Sequence edits to a minibinder against flavodoxin

The target is bacterial flavodoxin: MTKSLVIYFSMTNNTKKVAEMIAQELGADTYRIQAKQPYTSEDLNWHNNNSRANREQEDNNSRPEFAGQLPDLTKYDRILIGHPTWWGIPPRIINTVIEKLDLGEKEVATFSTSGGSTYDQAQKVMNELIGSDVKPGRVLSSKKDVENWLRDIDFK

The starting minibinder is: SLEEAIRVIEKALEVAEKDGDEEAASAMKTVLRFARKNPDFLRELAAAFNEWLEANGLSPKTLEEQGRAFIKFFFTVGPGIFAPQD

Computed backbone of the complex, before any changes:
Amino acid sequence: MTKSLVIYFSMTNNTKKVAEMIAQELGADTYRIQAKQPYTSEDLNWHNNNSRANREQEDNNSRPEFAGQLPDLTKYDRILIGHPTWWGIPPRIINTVIEKLDLGEKEVATFSTSGGSTYDQAQKVMNELIGSDVKPGRVLSSKKDVENWLRDIDFK
Amino acid sequence: SLEEAIRVIEKALEVAEKDGDEEAASAMKTVLRFARKNPDFLRELAAAFNEWLEANGLSPKTLEEQGRAFIKFFFTVGPGIFAPQD
């Protein structure tokens, strides 16, 4: 039986809801990434040029720290990574986590939530971080989106 | 073109500054920083703006009209698509 883990970051639970739909479809475990320094509403203030989120997203080398320990991946065959979209790409904390994960030979798929972006930019970031064998990612919102995507990438 | 898209955003900033709209000016500075550094982001932003114009039956004729429309577009639907939220 294929064992799957959904790793995700979510500030207001939109991505959490999609991660839970995926976990329900696959019988997967979930792991929520938590920032070591929690983001405040002022950190997310997109009007402020110098807000933490804006500074992090502008800097390709930014690696915000996460809290706690990442899960042991040895029992999983598939890793799914979910994130919101911040200025067209994943939050930089996703970069931090991916660089510290031992993905090895596992099948990897990535997904996001967004009010209207495509996944194209996030896909480029994930290909650079993970490699060219990552599955085609998708912006997801509904249970139907999840079902279609998992079928299209041969996970279900 | 991407060059034309940048000019629209630059005009949006100019208009906001001229009107004394500090919130809009700060927002347009942020948008412009990301647009200048990331052509893929700029391409998506321009596409979303054009779709919004069409959906609302808008056809701004001058660069100033385009800049004002861009401010309205971004404060109406832009943050949900592009800005940090979740």

All structures are models of the binder with its target, and all binding outcomes are predicted from them rather than measured.

The binder edits K29L+E44D+F75W are disfavored by the calculation relative to the starting design. E44 hydrogen bonds to target T118 and Q121, whereas D44 only grazes Q121, probably because aspartate is too short. W75 keeps the contact F75 makes with target H47 but loses target W46, and position 29 stays peripheral. No single edit can be assigned the loss.

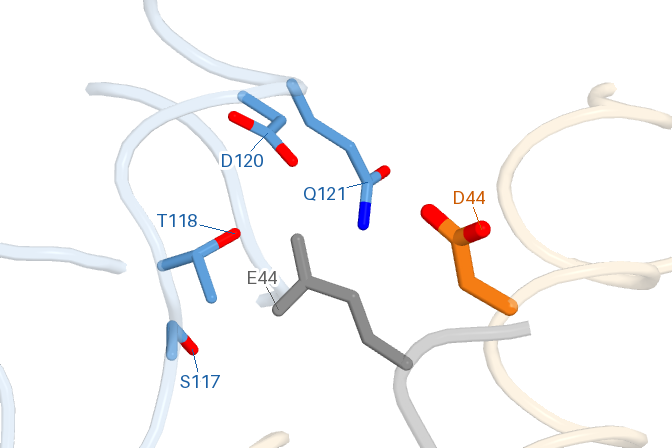
E44D near target S117, T118, D120 and Q121, with the old side chain in gray, the new one in orange and target residues in blue. Dashes in these pictures mark polar contacts in a single prediction; some don't hold up in repeat predictions, and the text doesn't count them.

E23R+E44A+P79F, also made on the starting design, is predicted to weaken binding. R23 still hydrogen bonds to target H47, and F79 still lies against target W46. Alanine, however, cannot replace the hydrogen bonds from E44 to target T118 and Q121, a plausible cost. Several backbone hydrogen bonds from the binder's C-terminal segment also disappear.

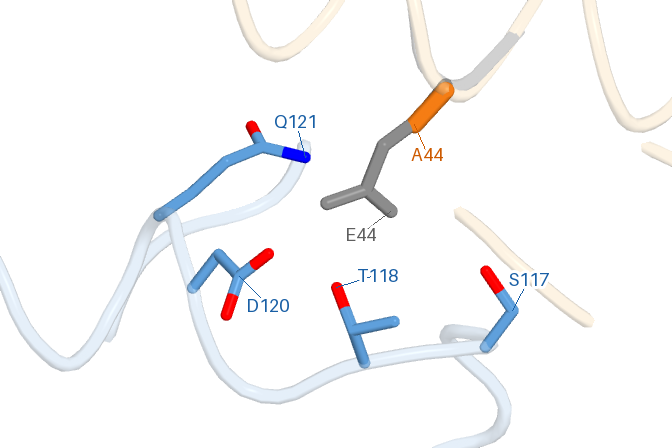
E44A beside target S117, T118, D120 and Q121.

F82I is strongly disfavored by the calculation. Both residues contact target W87 and share a backbone hydrogen bond with it, so the local contacts do not explain the result. Binder A27, F74 and F75 all lose target W46, suggesting that the β-branched isoleucine alters how the binder sits against the two tryptophans.

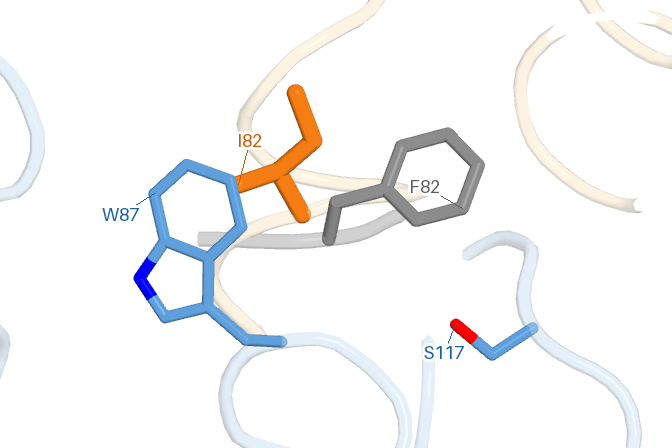
F82I with target W87 and S117.

F74M is predicted to strengthen binding and becomes the current lead. F74, in helix 4, touches target W46 and W87, while M74 touches W46 in this model. Helix 2 gains hydrogen bonds from binder A27 to the backbone of target H47 and from binder R33 to target N49. The flexible methionine may let that helix settle against the target loop.

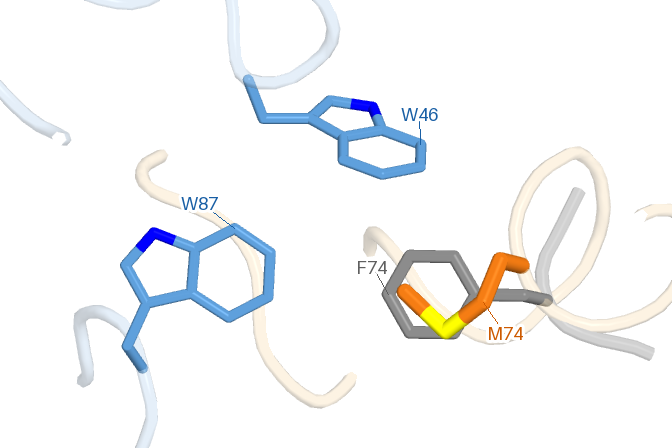
F74M with target W46 and W87.

For F34M+E44K+A83W, predicted binding is much weaker than for the current lead. M34 retains target E58 and W87 but gives up N54 and Q57. K44 removes a negative charge near target D120, yet keeps only a hydrogen bond to target T118 from the glutamate's network. W83 adds contact with target W87 as binder V31 loses it. The added bulk and charge reversal apparently fail to compensate, or are themselves costly.

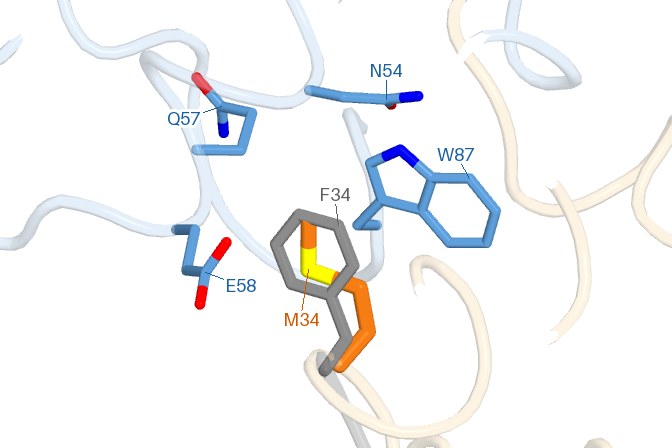
F34M among target N54, Q57, E58 and W87.

E23D+F34L+P79G is favored by the calculation, and all three edits join M74 in the current lead. Each edited position loses contact: D23 scarcely reaches target H47, G79 only skims target W46, and L34 keeps just target E58 and W87. Elsewhere, binder T30 gains a hydrogen bond to target N54, while binder F82 and A83 reach target S117 and W87, respectively. The smaller side chains may let their neighbors fit better, though their effects cannot be separated.

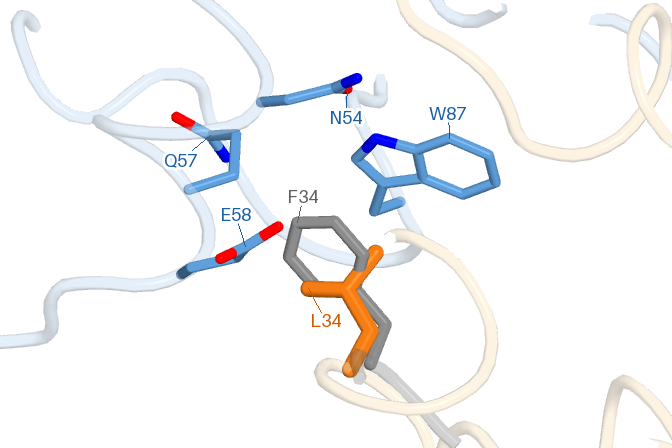
F34L among target N54, Q57, E58 and W87.

L34R+G80V+F82L is predicted to weaken binding. R34 forms a salt bridge with target E58 and a hydrogen bond to the backbone of target W87, and V80 remains marginal. L82 keeps target W87 but loses S117, and binder T30 parts from target N54. These losses may outweigh the new charge pair.

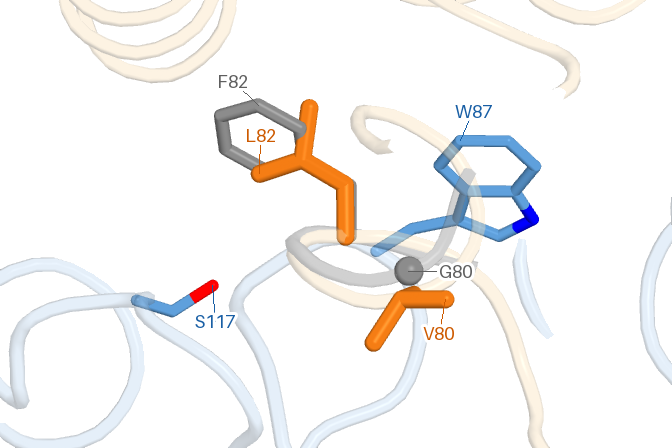
F82L and G80V with target W87 and S117.

K72D leaves predicted binding essentially unchanged and is not kept. Neither side chain at this helix 4 position makes a lasting target contact, which probably explains why reversing the charge matters so little.

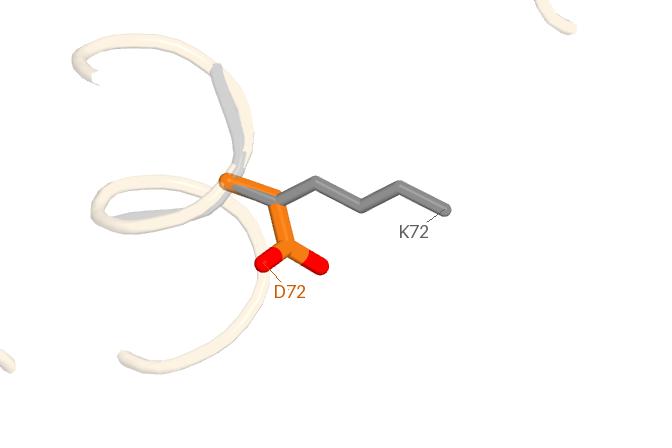
K72D, with no target residue close enough to be drawn.

E44I+F82A+P84E is heavily disfavored. I44 cannot form the glutamate's hydrogen bonds to target T118 and Q121, and A82 keeps its backbone bond to target W87 but offers far less surface. In the binder's tail, E84 trades the proline's contacts with target A53, W86 and W87 for hydrogen bonds to target N14, T85 and T113. These new polar contacts seem a poor exchange for the combined losses.

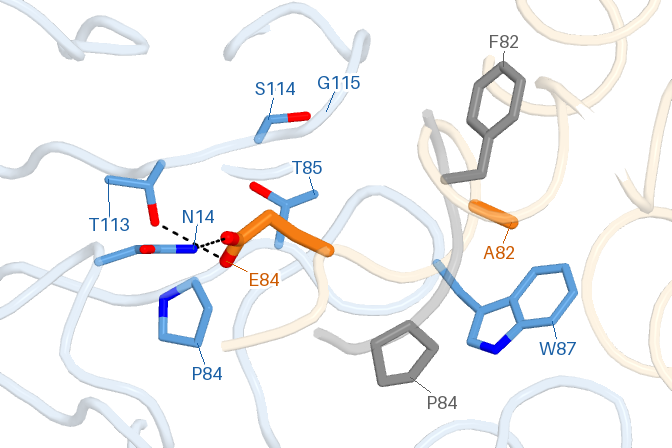
P84E and F82A, with the old binder laid onto the new pose, near target N14, T85, W87, T113 and S114.

A27Q+G79V+A83F is predicted to weaken binding sharply. Q27 adds a hydrogen bond to target H47 but loses the alanine's contact with target W46. V79 only brushes target H47, and F83 meets the same two tryptophans as A83. Binder M74 also loses target W46, and binder T30 its bond to target N54, so the larger residues may crowd this region.

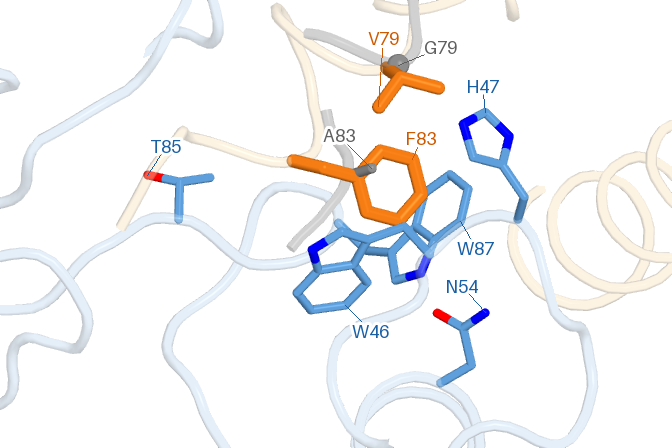
A83F and G79V near target W46, H47, N54, T85 and W87.

G80L is neither favored nor disfavored, and the current lead stands. Like glycine, leucine at this helix 4 position hardly meets target G115, so the added side chain appears to have little to engage.

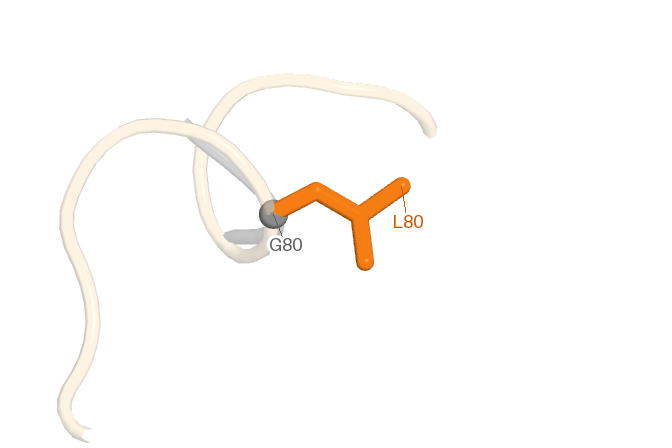
G80L, with no target residue near enough to be shown.

With A83V, predicted binding stays about the same, and the edit is not carried forward. Valine lies against target W46 and W87 as alanine does, and contacts elsewhere are both gained and lost. This tail position seems to tolerate a modest increase in size.

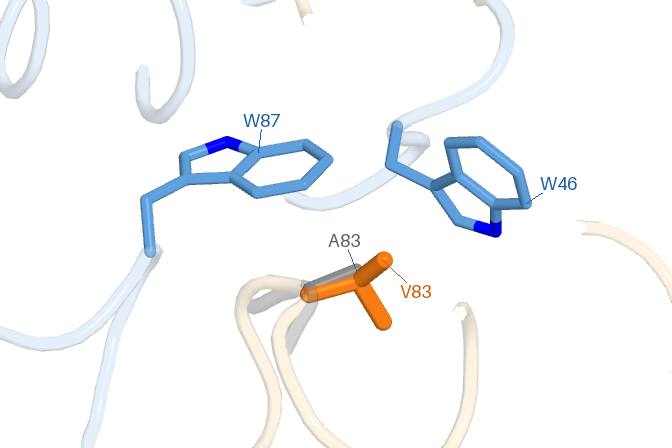
A83V with target W46 and W87.

A5S+D23E+G80E is predicted to strengthen binding and becomes the current lead. S5 makes no lasting target contact, and E80 only grazes target G115. E23, the starting residue, recovers its hydrogen bond and close contact with target H47, presumably through its longer reach. This is the most direct explanation, but the edit is not isolated, and binder D86 also gains a backbone bond to target M11.

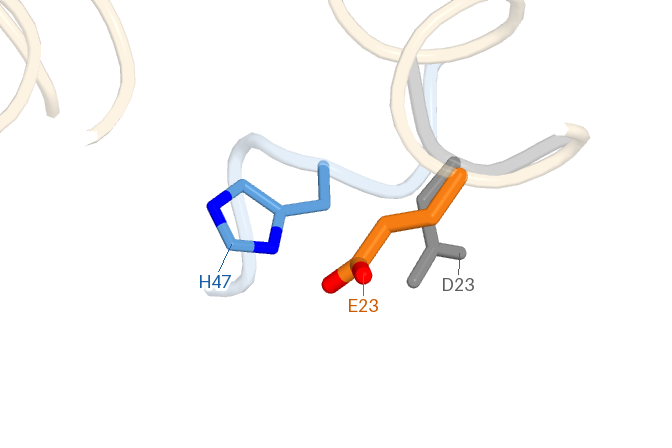
D23E beside target H47.

K37Y+Q85M+D86F is strongly disfavored by the calculation. Y37 exchanges a hydrogen bond to the backbone of target E58 for one to target R92, and M85 loses a backbone bond to target W86. The terminal D86 hydrogen bonds to the hydroxyls of target S10, T12 and T15 and to the backbone from M11 through T15, an arrangement well suited to an anion. F86 merely rests against target T12, making this the likeliest source of the loss.

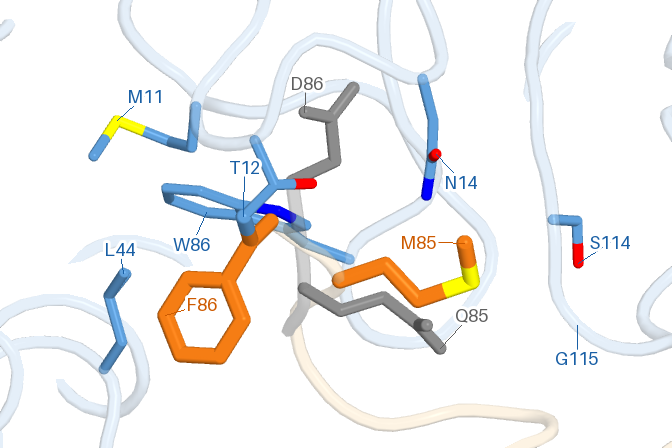
D86F and Q85M near target M11, T12, N14, L44 and W86.

D40N+E44Y+D86F is predicted to weaken binding greatly. N40 forfeits the salt bridge with target K124, and Y44 bonds to target D120 in place of T118 and Q121. F86 touches target T12 and L44 but again loses the aspartate's hydrogen bonds. All three edits disrupt polar contacts, and each may contribute.

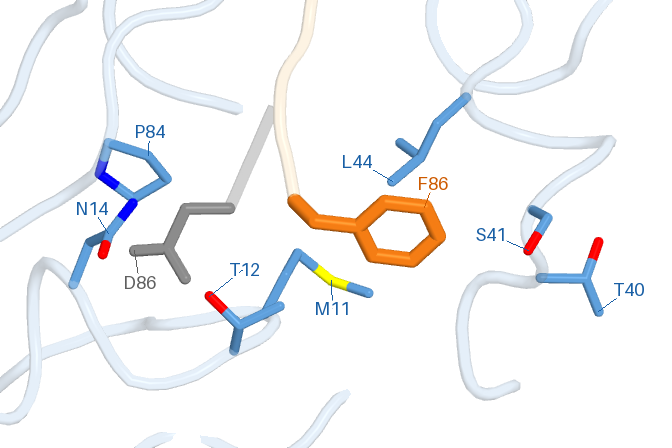
D86F near target M11, T12, N14, L44 and P84.

The best design overall carries A5S+F34L+F74M+P79G+G80E. It is strongly favored over the start, and its interface is modeled with confidence.

Its sequence is: SLEESIRVIEKALEVAEKDGDEEAASAMKTVLRLARKNPDFLRELAAAFNEWLEANGLSPKTLEEQGRAFIKFMFTVGGEIFAPQD

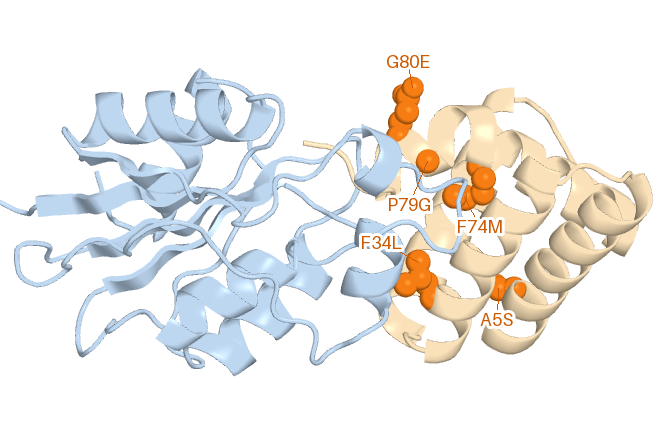
The final complex, with the target in pale blue, the binder in pale orange and side chains that differ from the start as orange spheres.

The predictions favor a binder that fits nonpolar side chains around target W46 and W87. These include phenylalanine at binder position 82 and methionine at 74, both supported by single edits, along with A27, L34, F41, F75, P84 and a small residue, alanine or valine, at 83. Around this core they favor well-placed carboxylates: binder D86 in the target S10–T15 segment, E44 against target T118 and Q121, D40 beside target K124, and E23 reaching target H47. Support for these comes from combined edits, although every design that replaces E44 or D86 is disfavored. Binder T30 and R33 add polar contacts with target N54 and E58, while positions 72 and 80 tolerate change.

The predictions argue against isoleucine at 82 and, less directly, against large aromatic residues at 83 or removal of the acidic anchors. Designs that gain a hydrogen bond or salt bridge while disturbing the fit around the two tryptophans are often disfavored.